# Reshaping a nanobody against a Synechococcales protein

The target is a putative restriction endonuclease domain-containing protein from Synechococcales.

Target sequence: MFDSSTGFRLPDGSVLSPDASLVSQQRWETLSTQERRSFVPLCPDLVVELASPSDEGPRGLTALRRKMAVYQANGARLGWLLLPDECAVEVWPASGEPQRLEQLEWLEAGSEFPGLRLELAEIWAG

Starting nanobody, numbered consecutively along the chain: QVQLQESGGGLVQAGGSLRLSCAASGNISSADDMGWYRQAPGKEREFVAAIILGIIKLYADSVKGRFTISRDNAKNTVYLQMNSLKPEDTAVYYCASLSSGYWGQGTQVTVSS

Here is the predicted structure of the unmutated complex.
């Protein structure tokens, strides 16, 4: 599990830092010590982005959705875009269209991630 | 230099509760994004819970609904409330700073049947 202090160099050359990310132990172990300390040269398996108040305008949301699409195109298996002002989550699969879910209390990553669960109710209250 | 100190471990009967604390000190004036991990004898260290941006709370499925992560910014302390404990929860529990990569020394939790 990583926070925004970890940057990733994606296969397309982009460098991005998700608010939260997950890389499988197997993929992490293929990296050298230097690769782990710099921009990590892989796309995370899971990415999470939380929209801030400054992101809630049309330009901010467009930029965030573009960022999610870049993760998806570069191999992310799952992406979660959290939209607190809308009480909504966009679920970005490995390919295809994102799905919008509203007013959920919990979000589970499914069997693809070893039982990862996101608590949403506190995010909507705040 | 960041220092992380876990506390609150111990021996508890199955079905019981414990609250772990992780106090951050040193160069960090507030705990950044924090996580809890655990390692049982003979097993690899596994993720338990994380709190990111103070509000994004993530849990391993094995602890969902039983464990709660929380943070007290005034005390630079992160907590793991562990309820309905099972013998399979027996492990050394470690806290970690996700932003700095530092780990605590660990606290033992033992759940008897």
């Amino acid at each position: 599990m990583f926070d925004s202090s970890t940057g990733f160099r994606l296969p397309d050359g982009s460098v991005l830092s998700p608010d939260a990310s997950l890389v499988s132990q197997q993929r992490w172990e293929t990296l050298s010590t230097q690769e782990r300390r710099s921009f990590v040269p892989l796309c995370p398996d899971l990415v999470v982005e939380l929209a801030s108040p400054s992101d809630e305008g049309p330009r901010g949301l467009t930029a965030l959705r573009r960022k999610m699409a870049v993760y998806q195109a570069n191999g992310a298996r799952l992406g979660w875009l959290l939209l607190p002002d809308e009480c909504a989550v966009e679920v970005w699969p490995a390919s295809g269209e994102p799905q919008r879910l509203e007013q959920l209390e919990w979000l589970e990553a499914g069997s693809e991630f070893p039982g990862l669960r996101l608590e949403l109710a506190e995010i909507w209250a705040g | 230099q960041v220092q992380l100190q876990e506390s609150g471990g111990g021996l508890v009967q199955a079905g019981g509760s414990l609250r772990l604390s992780c106090a951050a000190s040193g160069n960090i004036s507030s705990a950044d994004d924090m996580g809890w991990y655990r390692q049982a004898p003979g097993k690899e260290r596994e993720f338990v819970a994380a709190i990111i941006l103070g509000i994004i709370k993530l849990y391993a499925d094995s602890v969902k609904g039983r464990f709660t992560i929380s943070r007290d910014n005034a005390k630079n302390t992160v907590y793991l409330q562990m309820n309905s404990l099972k013998p399979e929860d027996t492990a050394v529990y470690y806290c970690a700073s996700l932003s700095s990569g530092y780990w605590g020394q660990g606290t033992q939790v033992t759940v008897s049947s």

Every structure and outcome here is a computer prediction, not a measurement.

## 1. Positions 52 and 99

The binder's Ile52 touches target Met1 and Ala20, and its Ser99 makes a backbone hydrogen bond to target Ser5. What happens with leucine in place of Ile52 and arginine in place of Ser99?

Computed binding goes up sharply, making this mutant the parent sequence. The nanobody shifts: Leu52 keeps target Ala20, Arg99 grazes target Ser4 and Thr6, and binder Leu58 reaches target Trp80. Binder Asp33 also leaves target Asp3, which may relieve repulsion. Neither swap can claim the gain alone.

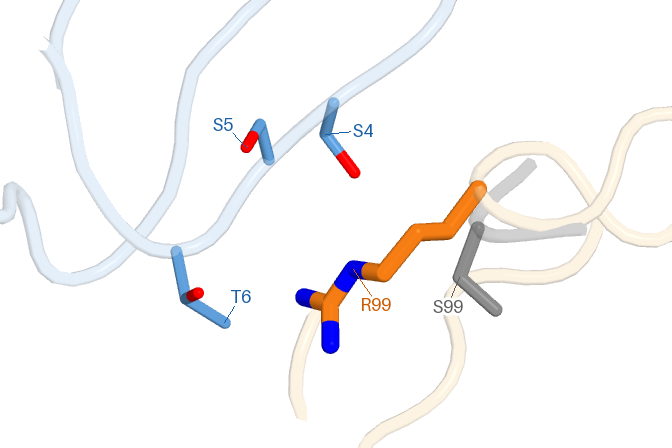
Arginine in place of Ser99 near target Ser4, Ser5 and Thr6, with the old binder overlaid on the new pose (old side chain gray, new orange, target blue). The close-ups each come from a single predicted structure, whose polar contacts are dashed; the text goes by what most predictions agree on, which may be fewer bonds.

## 2. Positions 33, 98 and 99

Binder Asp33 has no stable partner, Leu98 brushes target Phe2, and Arg99 skims target Ser4 and Thr6. How do alanine, methionine and lysine fare in their respective places?

Computed binding goes down steeply, although Ala33 and Met98 both touch target Phe2 and Lys99 forms a salt bridge with target Asp3. Binder Asp32 now approaches that same negative residue, possibly offsetting the benefit.

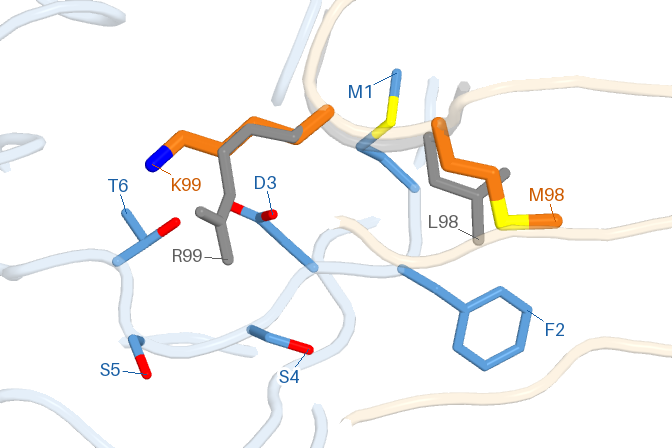
Lysine in place of Arg99 and methionine in place of Leu98, beside target Met1 through Thr6.

## 3. Positions 28, 59 and 102

Binder Tyr59 rests against target Trp106 and Glu119 and bonds backbone to backbone with target Arg117; Ile28 and Tyr102 make no lasting contact. What about proline in place of Ile28, phenylalanine in place of Tyr59 and histidine in place of Tyr102?

Computed binding goes up, and all three swaps enter the parent sequence. Phe59 keeps the same contacts, so the hydroxyl appears dispensable, while Pro28 and His102 stay off the target. Binder Asp33, Leu98 and Arg99 all engage target Ser4, Leu98 through a backbone hydrogen bond. The responsible swap cannot be singled out.

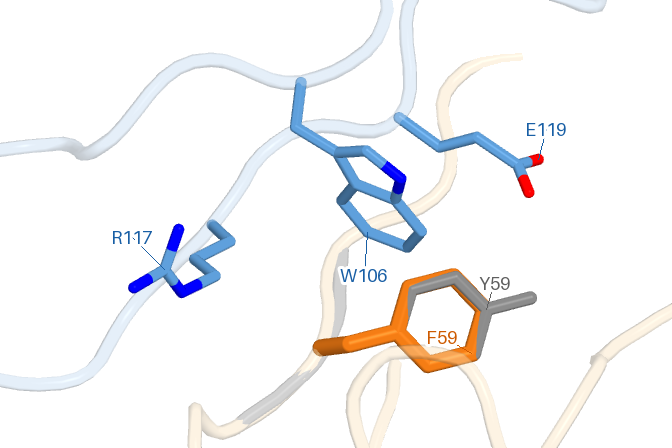
Phenylalanine in place of Tyr59, with target Trp106, Arg117 and Glu119.

## 4. Position 35

Binder Gly35 has no steady contact with the target. Does alanine in its place matter?

It does: computed binding goes down a long way. Ala35 makes no contact either, but binder Tyr37 loses target Met1 and Phe2, and Leu98 loses its bond to target Ser4. The added methyl may disturb the surface that holds the target's N-terminus.

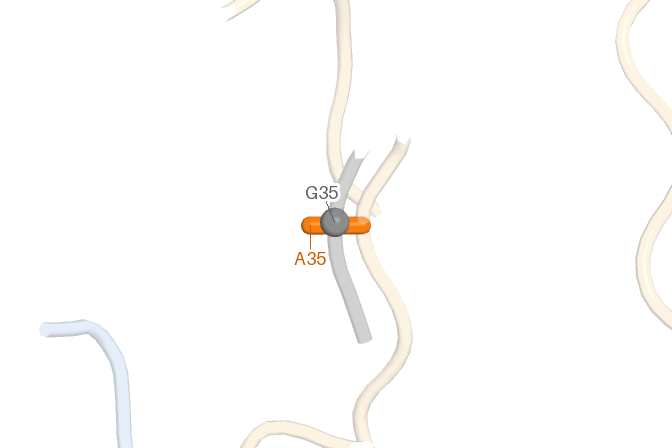
Alanine in place of Gly35, with no target residue close enough to draw.

## 5. Positions 57 and 98

Binder Lys57 has a backbone bond with target Glu119 and a salt bridge with Glu122, while Leu98 touches target Asp3 and bonds to Ser4. What follows from tryptophan in place of Lys57 and asparagine in place of Leu98?

Computed binding goes far down. Trp57 keeps the backbone bond and lies against target Glu122, but has no charge to pair with it. Asn98 trades its predecessor's contacts for target Phe2. Either loss could contribute.

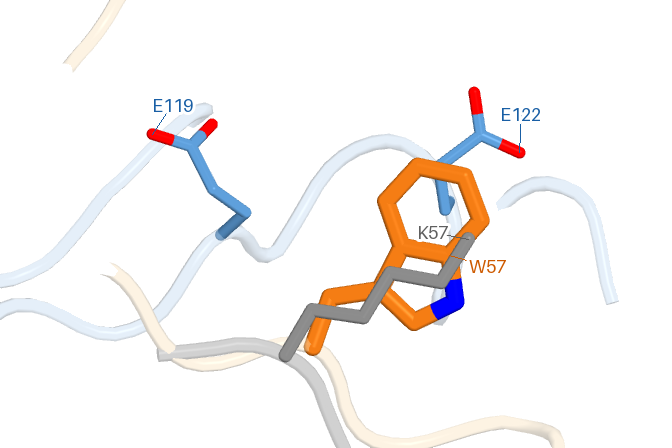
Tryptophan in place of Lys57, near target Glu119 and Glu122.

## 6. Positions 52 and 57

Binder Leu52 sits against target Ala20 and Leu22, and Lys57 pairs with target Glu122. How does a mutant do with phenylalanine in place of Leu52 and leucine in place of Lys57?

Computed binding goes down heavily, and the complex cannot be placed reliably. Crowding by the ring and loss of the positive charge are both plausible causes.

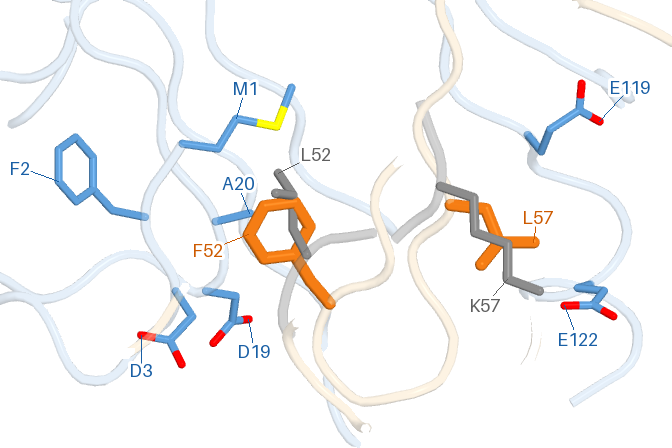
Phenylalanine in place of Leu52 and leucine in place of Lys57, with target residues including Ala20, Glu119 and Glu122.

## 7. Position 56

Binder Ile56 contacts target Val48. What does lysine in its place do?

It sends computed binding far down, leaving no dependable arrangement. A charge is probably costly against this hydrophobic part of the target's sheet.

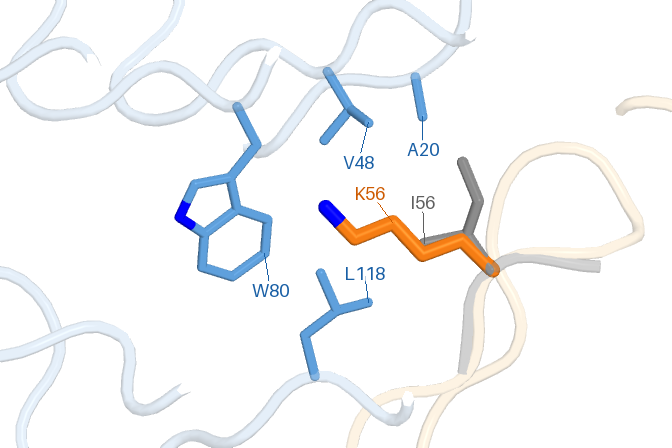
Lysine in place of Ile56, overlaid on the earlier pose near target Ala20, Val48, Trp80 and Leu118.

## 8. Position 59

Binder Phe59 lies against target Trp106 and Glu119. What if isoleucine takes its place?

Computed binding goes down by a wide margin. Ile59 keeps the backbone bond to target Arg117 but misses Trp106, as does binder Lys64. A flat ring seems to reach that tryptophan better than a short, branched chain.

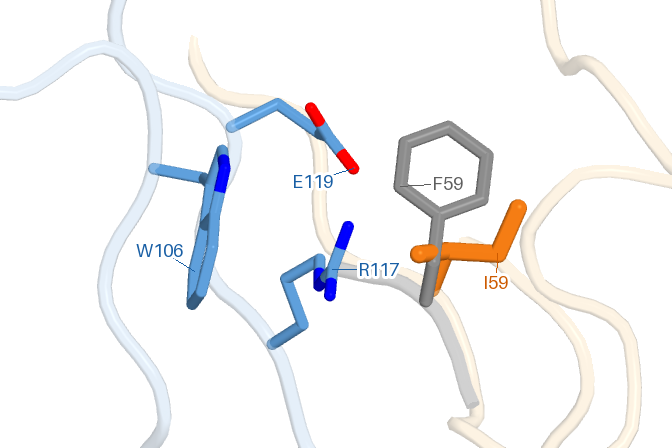
Isoleucine in place of Phe59, beside target Trp106, Arg117 and Glu119.

## 9. Positions 56, 57 and 59

Binder Ile56, Lys57 and Phe59 meet target Val48, Glu122 and Trp106, respectively. What comes of methionine, isoleucine and tryptophan in their places, in that order?

Computed binding goes down drastically, with no trustworthy pose. Isoleucine cannot form the salt bridge, but the altered shapes at the other two positions may matter too.

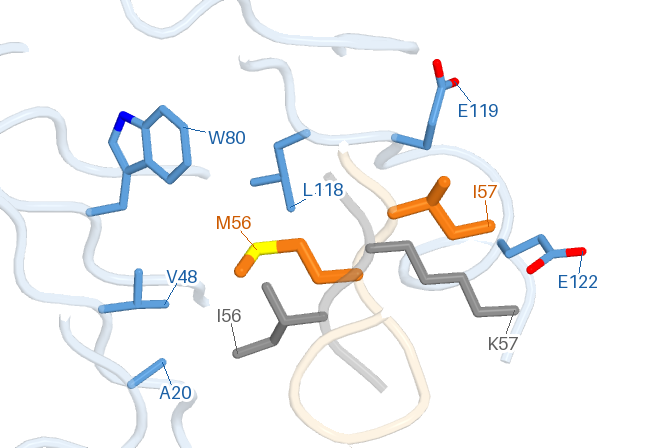
Methionine in place of Ile56 and isoleucine in place of Lys57, with target residues including Val48, Leu118 and Glu122.

## 10. Positions 59 and 99

Binder Phe59 touches target Trp106, and Arg99 lies along target Ser4 and Thr6. How does isoleucine in place of Phe59 combine with asparagine in place of Arg99?

For this pair, computed binding goes far down. Asn99 hydrogen-bonds to target Ser4, but Ile59 again misses Trp106. Isoleucine was costly alone, so asparagine's own effect is unclear.

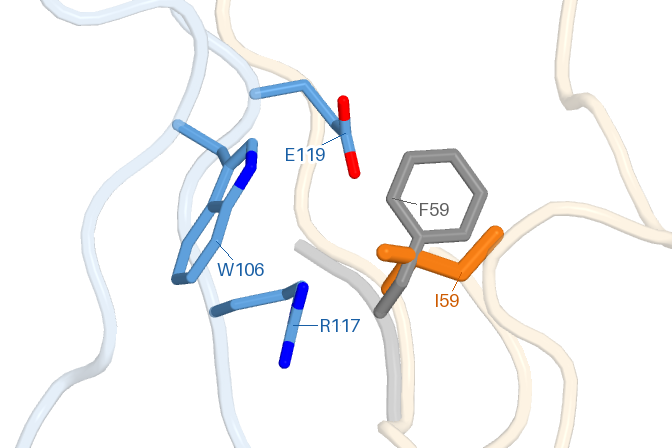
Isoleucine in place of Phe59, with target Trp106, Arg117 and Glu119.

## 11. Positions 55 and 59

Binder Ile55 leans on target Leu50, and Phe59 on target Trp106. What happens with tyrosine in place of Ile55 and tryptophan in place of Phe59?

Computed binding goes down greatly, and the docking becomes uncertain. Either larger side chain may be too bulky; tryptophan at 59 has not been tried alone.

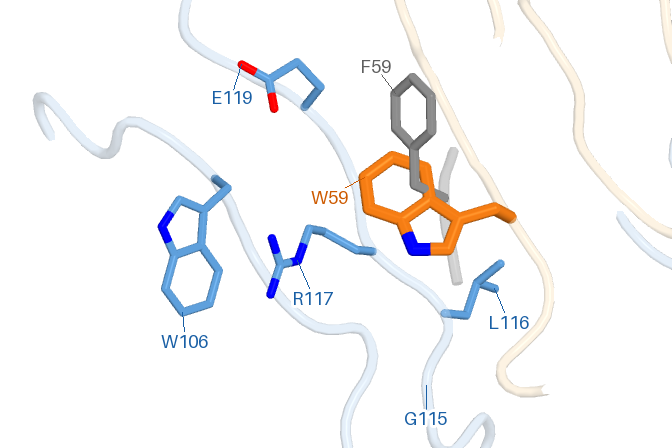
Tryptophan in place of Phe59, near target Trp106, Gly115, Leu116, Arg117 and Glu119.

## 12. Positions 58 and 98

Binder Leu58 nestles among target Trp80, Leu116 and Leu118, while Leu98 holds target Asp3 and Ser4. What about arginine in place of Leu58 and isoleucine in place of Leu98?

No convincing complex emerges, and computed binding goes far down. Putting a charge in that oily pocket is the likelier cause, though the swaps are not separated.

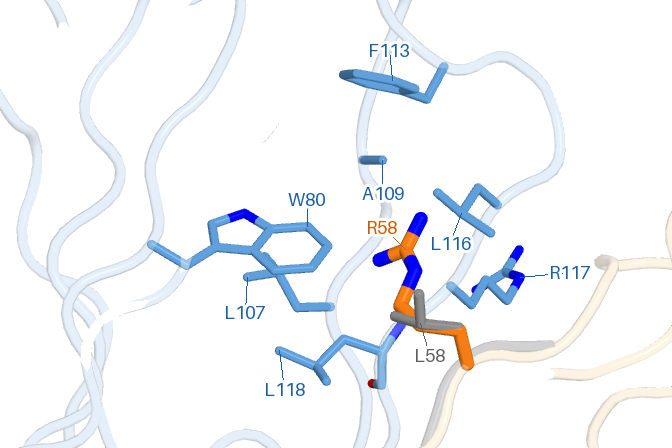
Arginine in place of Leu58, overlaid on the earlier pose among target residues including Trp80, Leu116 and Leu118.

## 13. Position 56

Binder Ile56 touches target Val48. How does threonine, also branched, do in its place?

Computed binding goes down sharply, without a reliable pose. Threonine is smaller and polar; together with lysine's result, this suggests the site needs a hydrophobic side chain.

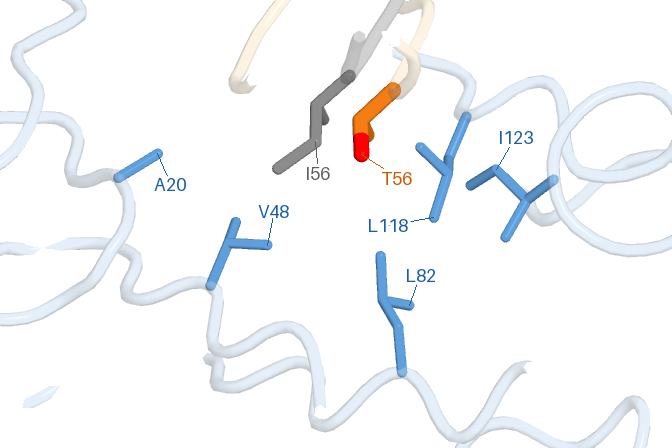
Threonine in place of Ile56, near target Ala20, Val48, Leu82, Leu118 and Ile123.

## 14. Positions 59 and 99

With binder Phe59 against target Trp106 and Arg99 against target Ser4 and Thr6, what results from tyrosine in place of Phe59 and threonine in place of Arg99?

Computed binding goes a long way down. Tyr59 preserves the ring's contacts, but Thr99 only grazes target Asp3, and binder Tyr37 and Leu98 lose their bonds to the target's N-terminal segment. That points tentatively to the loss of arginine.

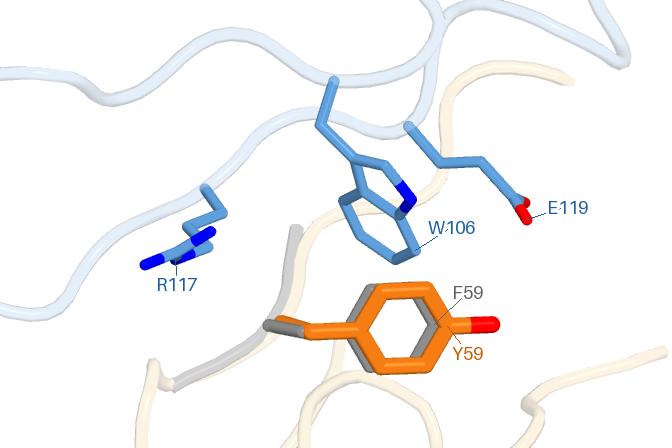
Tyrosine in place of Phe59, beside target Trp106, Arg117 and Glu119.

## 15. Positions 52, 57 and 98

Binder Leu52 touches target Ala20 and Leu22, Lys57 pairs with target Glu122, and Leu98 bonds to target Ser4. What do isoleucine, threonine and phenylalanine do in their respective places?

Together they take computed binding far down. Ile52 and Phe98 both meet target Phe2 instead of the earlier partners, and Thr57 keeps only the backbone bond to target Glu119. The new hydrophobic contacts apparently do not repay these losses.

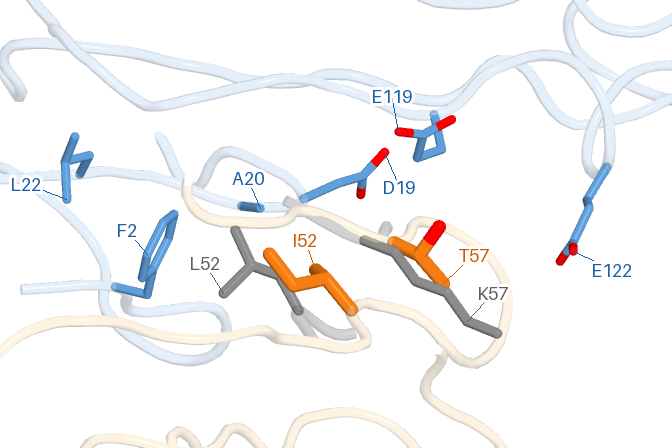
Threonine in place of Lys57 and isoleucine in place of Leu52, with target residues including Phe2, Ala20, Leu22 and Glu122.

## 16. Position 53

Binder Leu53 rests against target Asp19. What does tyrosine in its place bring?

Computed binding goes down steeply, even though Tyr53 hydrogen-bonds to target Asp19 and touches Ser4. Binder Tyr37 loses target Met1 and Phe2, and Leu58 loses target Trp80, so the ring may dislodge more valuable contacts.

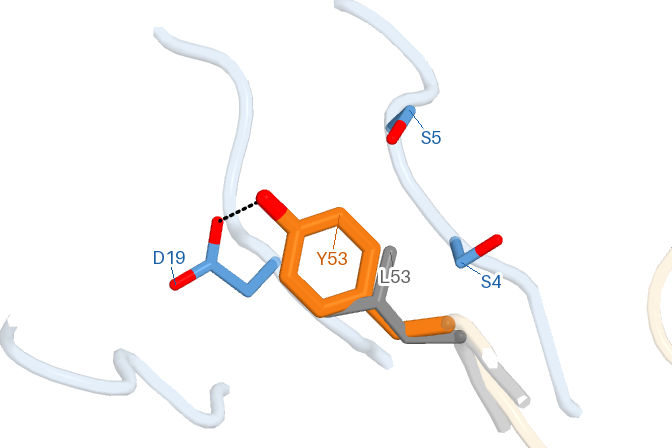
Tyrosine in place of Leu53, near target Ser4, Ser5 and Asp19.

## 17. Position 53

What does alanine do in place of binder Leu53, the neighbor of target Asp19?

Computed binding goes up, and this mutant becomes the parent sequence. Ala53 only brushes target Asp19, while binder Leu98 gains target Phe2. Given tyrosine's result, less bulk here probably lets the target's N-terminus settle better.

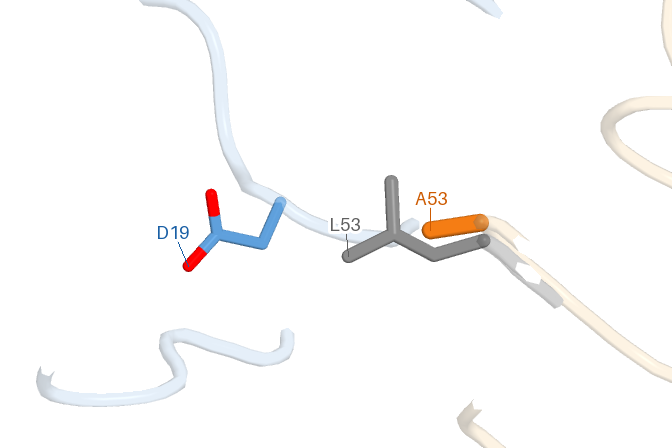
Alanine in place of Leu53, beside target Asp19.

## 18. Positions 33, 57 and 99

Binder Asp33 hydrogen-bonds to target Ser4, Lys57 pairs with target Glu122, and Arg99 touches target Ser4 and Thr6. How do histidine, tyrosine and threonine fare in their respective places?

Computed binding goes down heavily, and no pose is credible. The swaps remove charged side chains from two parts of the interface, so the cause cannot be narrowed down.

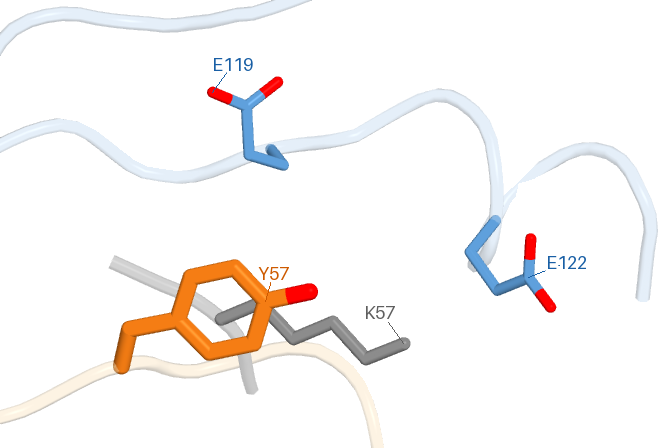
Tyrosine in place of Lys57, with target Glu119 and Glu122.

## What the predictions favor

The best design is mutant 17, with a confidently modelled interface and computed binding far above the start. It carries Pro28, Leu52, Ala53, Phe59, Arg99 and His102.

Final sequence: QVQLQESGGGLVQAGGSLRLSCAASGNPSSADDMGWYRQAPGKEREFVAAILAGIIKLFADSVKGRFTISRDNAKNTVYLQMNSLKPEDTAVYYCASLRSGHWGQGTQVTVSS

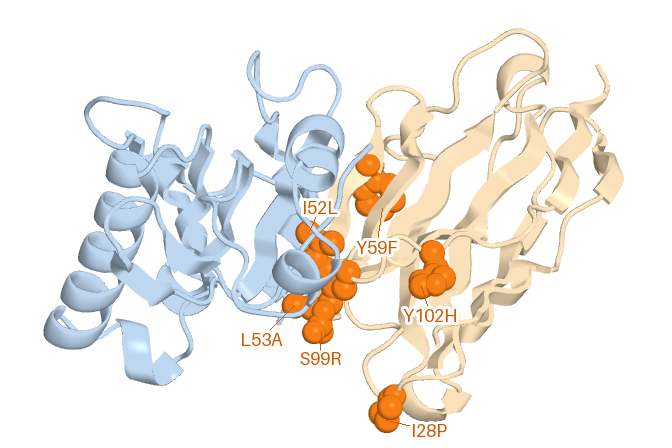
The final complex, with the target pale blue, the binder pale orange and side chains that differ from the start as orange spheres.

The predictions favor hydrophobic side chains in CDR2 against the target's sheet: binder Leu52 on Ala20 and Leu22, Ile55 on Leu50, Ile56 on Val48, and Leu58 among Trp80, Leu116 and Leu118. Position 59 favors a phenyl ring beside target Trp106. Binder residues 57, 59 and 61 make backbone bonds with target Glu119, Arg117 and Gly115, flanked by salt bridges from binder Lys57 to Glu122 and binder Asp61 to Arg117. Every mutant lacking Lys57 does much worse, though each carries other swaps.

The target's N-terminal segment provides a second hold, through binder Asp33, Tyr37, Phe47, Leu98, Arg99 and Trp103. Keeping it seems to call for glycine at binder position 35 and a small residue at 53. The predictions argue against bulk at those two positions, polar or charged groups at 56 and probably 58, and any new contact won at the expense of this second hold.